Side-chain changes in a nanobody designed against a Halobacillus DUF3237 protein

Our target was a DUF3237 domain-containing protein from Halobacillus: MSRTISRGNNLIFHTDPGGQTIRAGKWVDVTKSYPDGINVSPFYTIRVFGGNRVVSEGPVTFKLIMKIDQVSFLMLDTITVSPGEQFTKTYDVPGTGLAIKAEADVGGGIDAVDVAVFGYKF

Our starting binder was a nanobody of 124 residues: QVQLVESGGGLVQAGGSLRLSCAASGRTSIINAVGWFRRAPGKEREFVATIAWSGDDTFYTDSVKGRFTISRDHAKNTVSLQMNSLRPEDTAVYYCAALRRFTRGGKYQKEYYWGQGTRVTVSA

The predicted pose of the binder on its target:
């Protein structure tokens, strides 16, 4: 008898509960603690959540970048999210590392985002 | 037009606490969030904490997480900053700021309304 693994048990990355600060005009590496990206090589599928806090000054754009090998990268997706809104998207994993970067649309202020990544082996 | 008045600043020893208050009046319906910024002598103004005008969403700069708490009293149109475990580097003039977000010509815009500031001094 097979059992479905709970999605809560597959969390492989999240920002601190207080969120990640984002600035206009500068891409902020949300996954900076992972220099080679989040290790996603064990998984066939990942689910990425990105939320823009209600307190943010304006929209935030997320870039999802997949490391394929030592020198090859793929822009997996680019998603823009207004304050108080969020995205959840699922991706087949074509590589080994996931980097997530974010930039605020309006200048100078303090924008805050939340990010979570889930990995699935089937 | 939104008017903001701060209170609660003062002199305190390191390790002590202070509670700042900010009273909002005028067209408060246009406010999206209210927060606190501070300016230390010789430095640029920096963000401290913010709270959504409509709810519980809060955000803090890293250096104050776990020590400062921002809250809102909806009945009184006030926002408070409880500052605990104060350090000399928290010494600054603290400004209340109300954020308004709006769209003009299809582009997002932001505007802040500022209070006059309240001085906090933390002695070693």
């Amino acid at each position: 008898m097979s059992r479905t693994i709970s999605r809560g048990n597959n969390l492989i990355f999240h920002t601190d509960p207080g969120g990640q600060t984002i600035r206009a005009g500068k891409w902020v590496d949300v996954t900076k603690s992972y220099p080679d990206g989040i290790n996603v090589s064990p998984f066939y599928t990942i689910r990425v959540f990105g939320g823009n806090r209600v307190v943010s000054e304006g929209p935030v754009t997320f870039k999802l970048i997949m490391k394929i090998d030592q020198v090859s990268f793929l822009m997996l997706d680019t998603i823009t999210v207004s304050p108080g809104e969020q995205f959840t998207k699922t991706y087949d994993v074509p590589g080994t590392g996931l980097a997530i970067k974010a930039e605020a649309d309006v200048g100078g202020g303090i924008d805050a985002v939340d990010v979570a990544v889930f990995g699935y082996k089937f | 037009q939104v008017q903001l008045v701060e209170s609660g600043g003062g002199l305190v020893q390191a390790g002590g606490s202070l509670r700042l208050s900010c009273a909002a009046s005028g067209r408060t319906s246009i406010i999206n969030a209210v927060g606190w910024f501070r300016r230390a002598p010789g430095k640029e103004r920096e963000f401290v904490a913010t709270i959504a005008w409509s709810g519980d969403d809060t955000f803090y700069t890293d250096s104050v997480k776990g020590r400062f708490t921002i809250s809102r009293d909806h009945a009184k149109n006030t926002v408070s900053l409880q500052m605990n475990s104060l350090r000399p580097e928290d010494t600054a003039v603290y400004y209340c700021a109300a954020l308004r977000r709006f769209t003009r010509g299809g582009k997002y815009q932001k505007e802040y309304y500022w209070g006059q500031g309240t001085r906090v001094t933390v002695s070693a």

The site lay mostly in the target's loops. One ran from Arg53 to Pro59, with the hydrophobic Val54 and Val55 between the charged Arg53 and Glu57. Nearby were Ser82, Pro83 and a glycine-rich loop leading into a strand bearing Ile110 and Ala112. The binder's CDR2 covered the valines and reached that strand, while its CDR3 gathered around target Glu57. Numbering runs sequentially along each chain and follows no antibody scheme.

Each step altered the best design so far, which I'll call the parent sequence. Every structure and outcome here was computed, and none was verified by measurement.

The first step gave the binder Tyr112→Arg, and it was predicted to bind worse. This CDR3 tyrosine had rested against target Glu57 and hydrogen-bonded to it. Arginine might seem a natural partner for a glutamate, but the variant could not be placed reliably on the target, so its contacts offered no explanation.

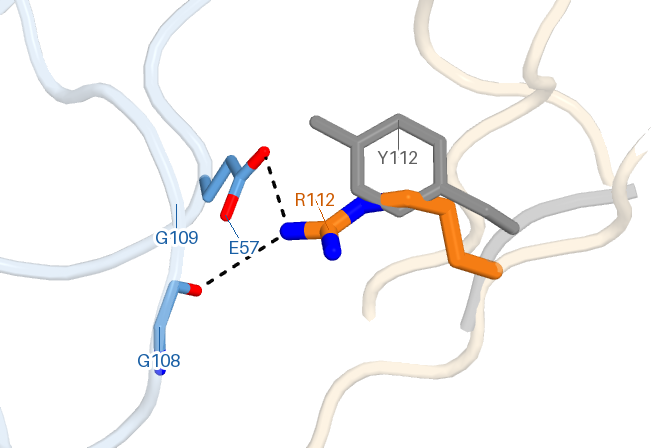
Binder Tyr112→Arg, with the old side chain in gray, the new one in orange, and target Glu57, Gly108 and Gly109 in blue. Only one of the repeated predictions is pictured each time, with dashes for its possible hydrogen bonds; only those that persist from model to model count as bonds in the text.

The complex bearing Asp57→Phe/Phe59→Tyr, both in CDR2, was predicted to be far looser than with the parent sequence. Binder Asp57 had formed a salt bridge with target Arg53 and hydrogen bonds to the backbone of Val54 and Val55, none of which phenylalanine can make. Binder Phe59 had lain against target Gly18, Ile110 and Ala112. With two changes and no trustworthy pose, we could not apportion the damage.

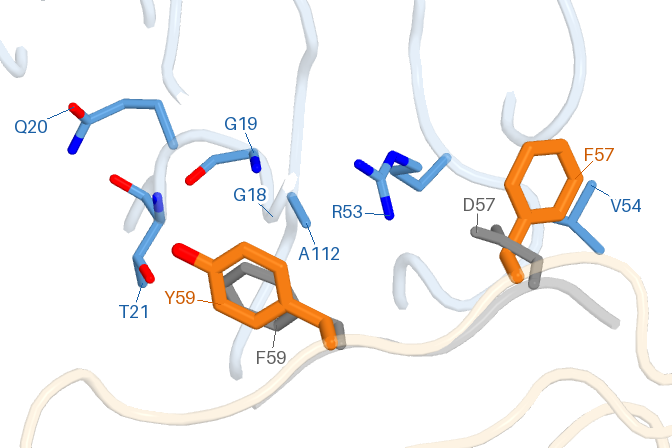
Asp57→Phe/Phe59→Tyr, laid onto the earlier design's pose, near target Gly18, Arg53, Val54 and Ala112.

Next to the parent sequence, the Phe59→Leu variant was predicted to bind better. Leucine kept the contacts with target Ile110 and Ala112, gave up Gly18 and reached Val55. A smaller, flexible hydrocarbon probably fitted among these aliphatic side chains more easily than a rigid ring. Leu59 was carried forward.

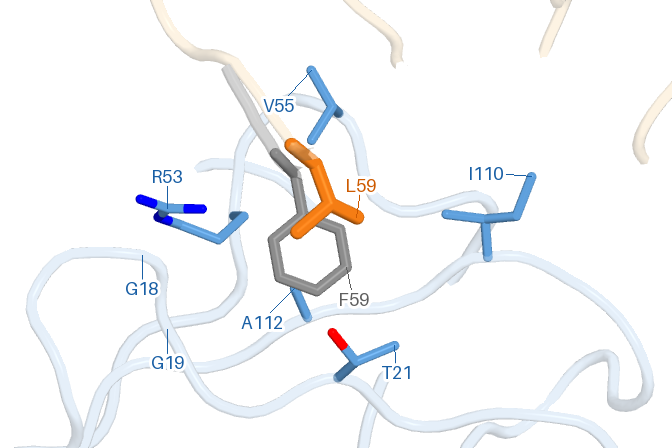
Phe59→Leu among target Gly18, Val55, Ile110 and Ala112.

Computationally, the binder carrying Ile51→Gln/Tyr108→Val bound less favorably than the parent sequence. Position 51, in CDR2, only grazed target Val55 with either side chain. In CDR3, Tyr108 had spanned target Pro59 and Pro83 and hydrogen-bonded to Ser82, whereas valine reached only Pro59. The shorter reach may have mattered, although the polar glutamine could also have unsettled the binder itself.

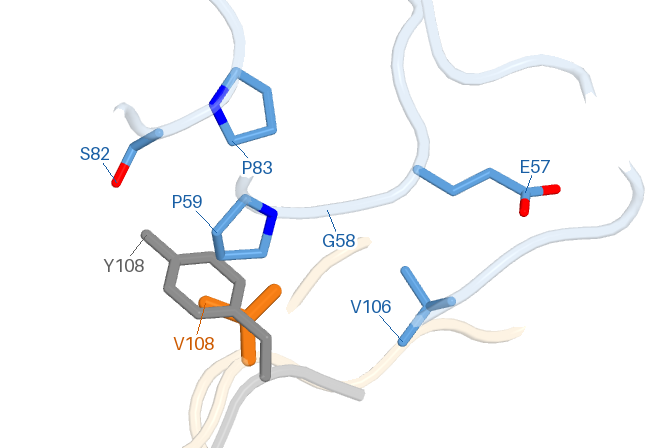
Tyr108→Val beside target Pro59, Ser82 and Pro83.

Ile51→Tyr came next: a predicted impairment. Even this large ring merely brushed target Val55, as isoleucine had, so the contacts did not explain the loss. Position 51 may have served mainly to support CDR2 from within.

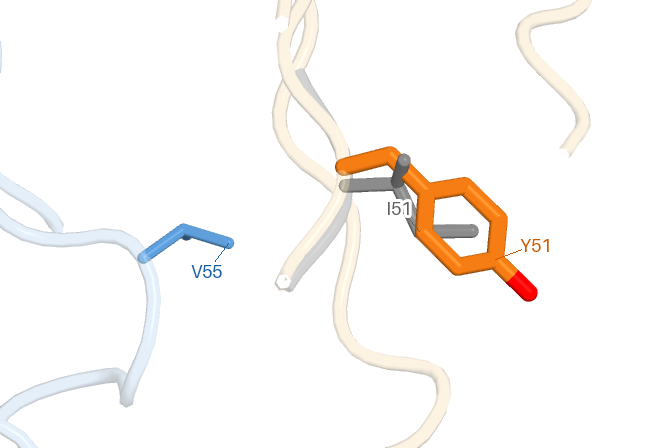
Ile51→Tyr, shown with target Val55.

Leu99→Thr/Lys110→Leu appeared to impair predicted binding severely. Both CDR3 residues had pressed against target Glu57, and the lysine had formed a salt bridge with it. Thr99 found no lasting contact, and Leu110 still touched the glutamate but could not answer its charge. Binder Tyr112 also lost its packing there. The pair seemed to dismantle the binder's hold on this acidic residue.

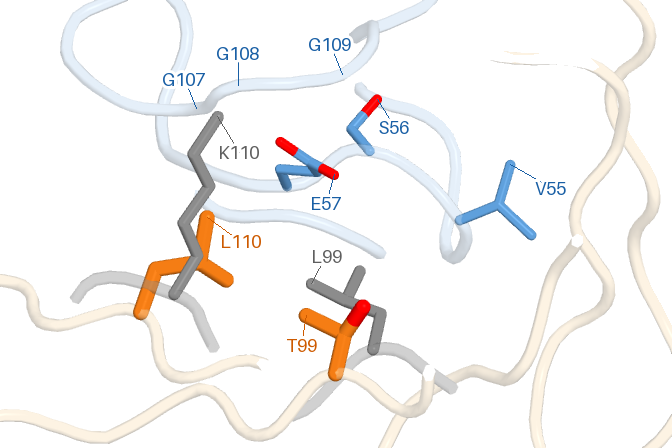
Leu99→Thr/Lys110→Leu around target Ser56, Glu57 and Gly107 to Gly109.

Given Ala52→Trp/Arg101→Trp, the binder was expected to bind far worse. The small Ala52 of CDR2 had sat against target Val54. Arg101 of CDR3 had hydrogen-bonded to the backbone of target Val54 and Ser56 while touching Glu57 and Pro83. No dependable pose emerged, but two bulky indoles could plausibly have crowded the loop and sacrificed those backbone bonds.

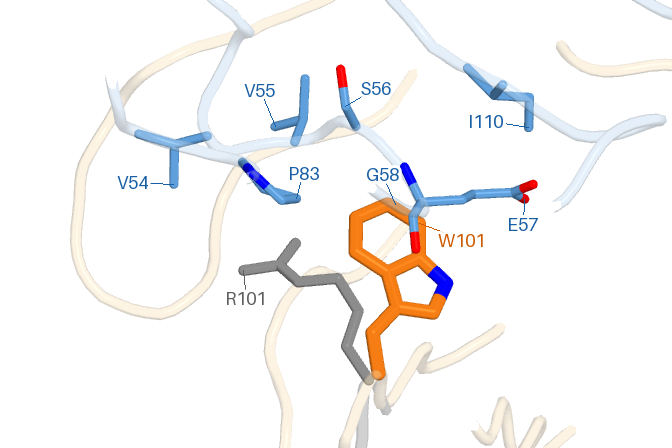
Arg101→Trp, laid onto the earlier design's pose, near target Val54, Ser56, Glu57 and Pro83.

With Ala33→Thr/Asp57→Glu, the modelled complex was tighter than with the parent sequence. In CDR1, alanine had scarcely reached target Val55, and threonine now packed against it. The binder's new Glu57 kept the salt bridge to target Arg53, though not the aspartate's backbone hydrogen bonds.

The changes spread further. Binder framework residues Phe37 and Phe47 met target Gly108 and Gly109, respectively, and binder Lys110 gained a salt bridge to target Asp105. In exchange, binder Ala52, Thr58 and Arg101 lost their respective contacts with target Val54, Arg53 and Glu57. This suggested that the binder had settled toward the glycine-rich loop, though this step could not tell us which substitution was responsible. Both joined Leu59 in the parent sequence.

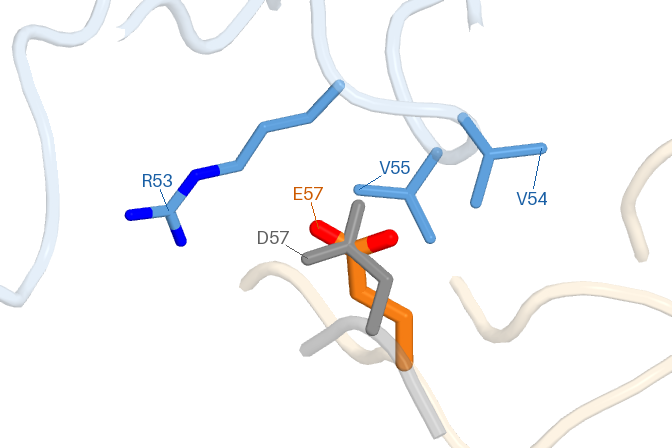
Binder Asp57→Glu beside target Arg53, Val54 and Val55.

Next to that parent sequence, the Ile51→Val/Leu59→Ile variant was predicted to bind about equally well, and it was not adopted. Position 51 stayed marginal to the interface, and Ile59 touched target Val55, Ile110, Asp111 and Ala112, just as leucine now did. Binder Ala52 picked up target Val55, while the salt bridge to target Arg53 disappeared. Together, these conservative aliphatic exchanges seemed tolerable.

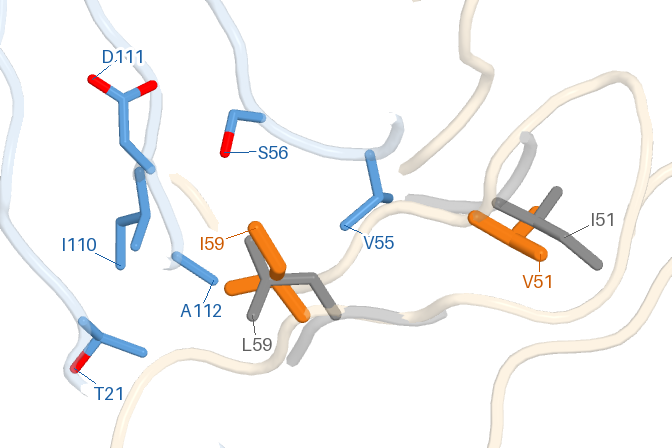
Ile51→Val/Leu59→Ile with target Val55, Ile110, Asp111 and Ala112.

Computationally, the binder carrying the reversion Leu59→Phe compared unfavorably with the parent sequence. The ring retained target Val55, Ile110 and Ala112 but lost Asp111. Although binder Arg101 regained target Glu57, the framework contacts with target Gly108 and Gly109 vanished, as did the bridge to Arg53. Leucine had now outperformed phenylalanine in two backgrounds, suggesting that shape mattered here as well as hydrophobicity.

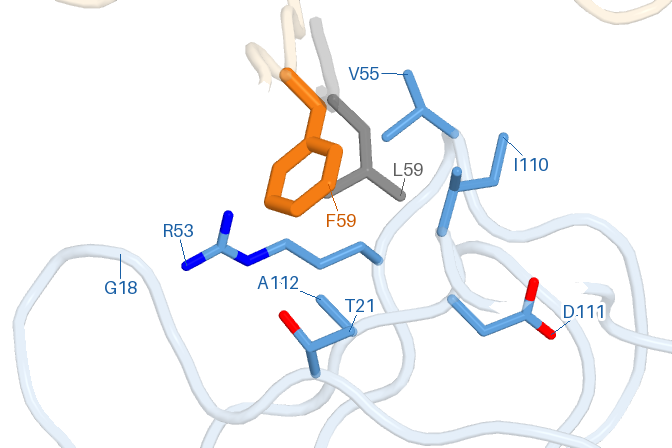
Leu59→Phe among target Val55, Ile110, Asp111 and Ala112.

Tyr108→Leu was a probable wash for predicted binding, so the tyrosine stayed. Leucine let go of target Gly58 but still covered Pro59 and Pro83. In this parent sequence the tyrosine no longer hydrogen-bonded to target Ser82, and a nonpolar side chain long enough to reach both prolines apparently sufficed.

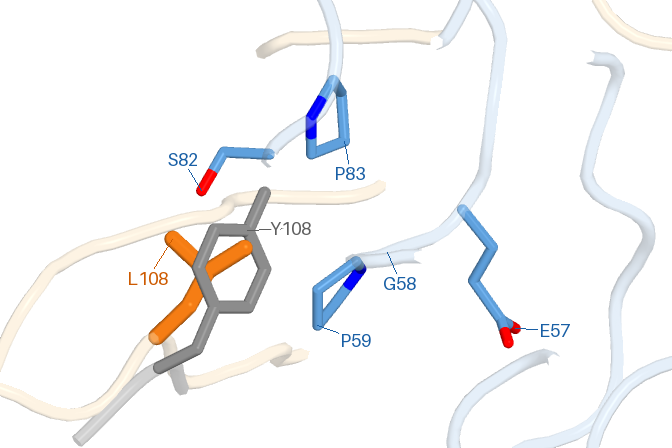
Tyr108→Leu beside target Gly58, Pro59 and Pro83.

Thr33→Ser appeared to weaken modelled binding greatly. Serine keeps threonine's hydroxyl but lacks its methyl group, and it hardly reached target Val55. The framework contacts with target Gly108 and Gly109 and the bridge to Arg53 also went, while binder Arg101 returned to target Glu57. One methyl group against a valine thus seemed to help seat the wider interface.

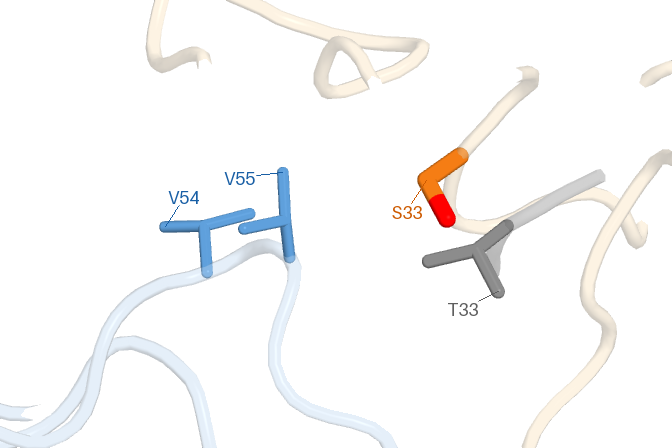
Thr33→Ser next to target Val54 and Val55.

When the binder was given Lys110→His, it was predicted to bind worse. Lysine had formed salt bridges with target Glu57 and Asp105 and a hydrogen bond to the backbone of Val106. Histidine merely leaned on the glutamate. Being shorter and mostly uncharged at neutral pH, it was probably ill suited to linking the two acids.

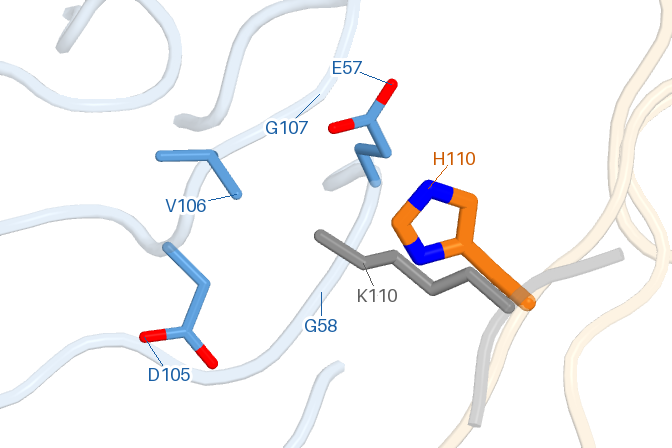
Lys110→His with target Glu57, Asp105 and Val106.

The complex bearing Arg101→Glu/Tyr112→His was computed to be far looser than with the parent sequence, and its geometry was uncertain. Glutamate cannot donate the hydrogen bonds that arginine had made to the backbone of target Val54 and Ser56, and it would bring negative charge near target Glu57. Histidine meanwhile replaced a tyrosine that had hydrogen-bonded to that same acid. Either change could have hurt.

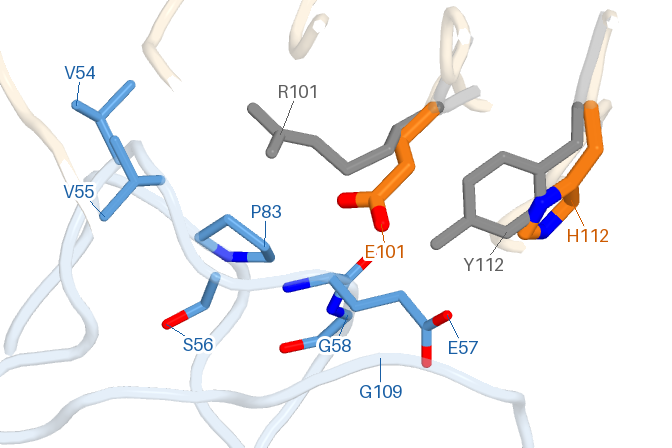
Arg101→Glu/Tyr112→His, laid onto the earlier design's pose, near target Val54, Ser56 and Glu57.

Set beside the parent sequence, the Thr33→Pro/Tyr112→Arg variant was predicted to bind far worse. Proline still touched target Val55, and arginine formed a salt bridge with target Glu57 in place of tyrosine's hydrogen bond and packing. However, binder Phe47 lost target Gly109, and binder Lys110 lost its bridge to target Asp105. Proline may have distorted CDR1, and arginine had already fared badly alone. A new salt bridge was no guarantee of improvement.

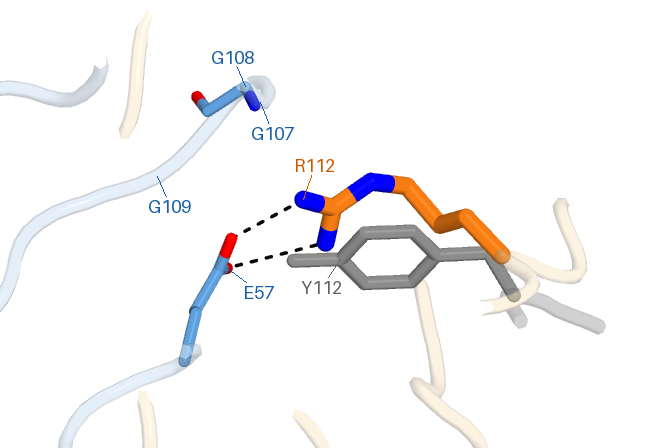
Tyr112→Arg near target Glu57 and Gly107 to Gly109.

Computationally, the binder carrying Leu59→Tyr bound far less favorably than the parent sequence. Tyrosine gained a hydrogen bond to target Thr21 but lost Asp111. Binder Arg101 regained target Glu57, yet the framework contact with target Gly109 and the salt bridges to Arg53 and Asp105 were gone. As with phenylalanine, an aromatic ring here seemed to disturb the fit elsewhere.

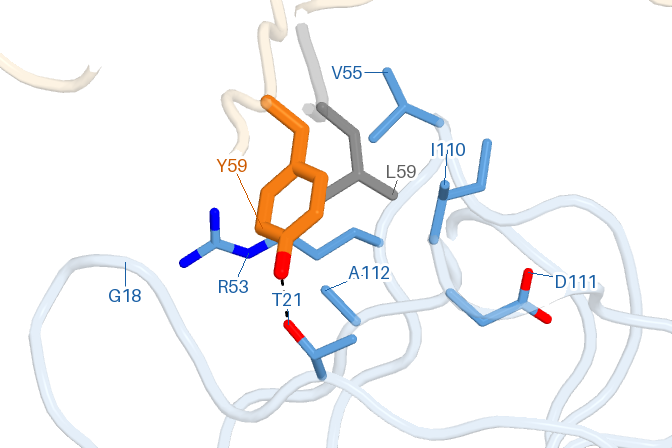
Leu59→Tyr among target Thr21, Val55, Ile110, Asp111 and Ala112.

The best design overall therefore carried Ala33→Thr/Asp57→Glu/Phe59→Leu. It was predicted to bind far better than the starting nanobody, with moderate confidence in the modelled interface.

Its sequence was: QVQLVESGGGLVQAGGSLRLSCAASGRTSIINTVGWFRRAPGKEREFVATIAWSGDETLYTDSVKGRFTISRDHAKNTVSLQMNSLRPEDTAVYYCAALRRFTRGGKYQKEYYWGQGTRVTVSA

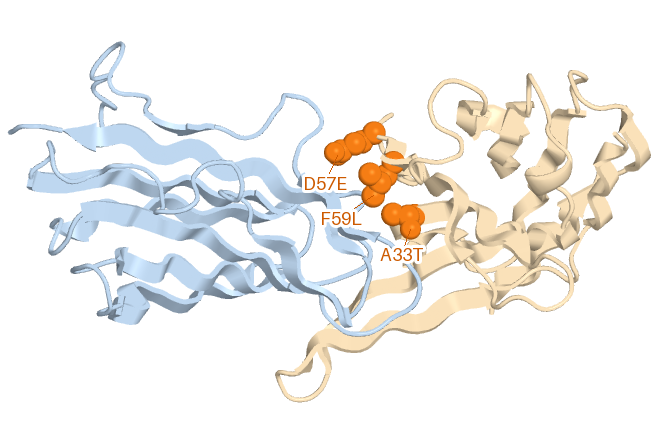
The whole final complex, with the target in pale blue, the binder in pale orange and the side chains that differ from the start as orange spheres.

So what did this target want from a binder? Around target Val55 and Ile110, the predictions favored closely fitted side chains of modest size. That meant threonine, with its methyl group, at binder position 33, and leucine at 59, where isoleucine was tolerated alongside Val51. They also favored an acid at binder position 57, facing target Arg53, although glutamate was introduced only together with Thr33. In that arrangement, framework Phe37 and Phe47 lay against the target's glycine-rich loop.

Around target Glu57, the predictions favored keeping CDR3 as it was: Leu99 for packing, Tyr112 for packing and a hydrogen bond, Lys110 for a long positive side chain that also reached target Asp105, and Arg101 for hydrogen bonds to the neighboring backbone. Leu99 and Arg101 were changed only in pairs with other residues, so their individual importance remained an inference. Binder position 108 accepted tyrosine or leucine, each able to span the target's Pro59 and Pro83.

The predictions argued against aromatic rings at binder position 59, tyrosine at 51, trimming Thr33, and removing the charge of Lys110. They also discouraged trading a well-seated side chain for an extra hydrogen bond or salt bridge, since the variants that gained one at 59 or 112 lost contacts elsewhere and fared far worse.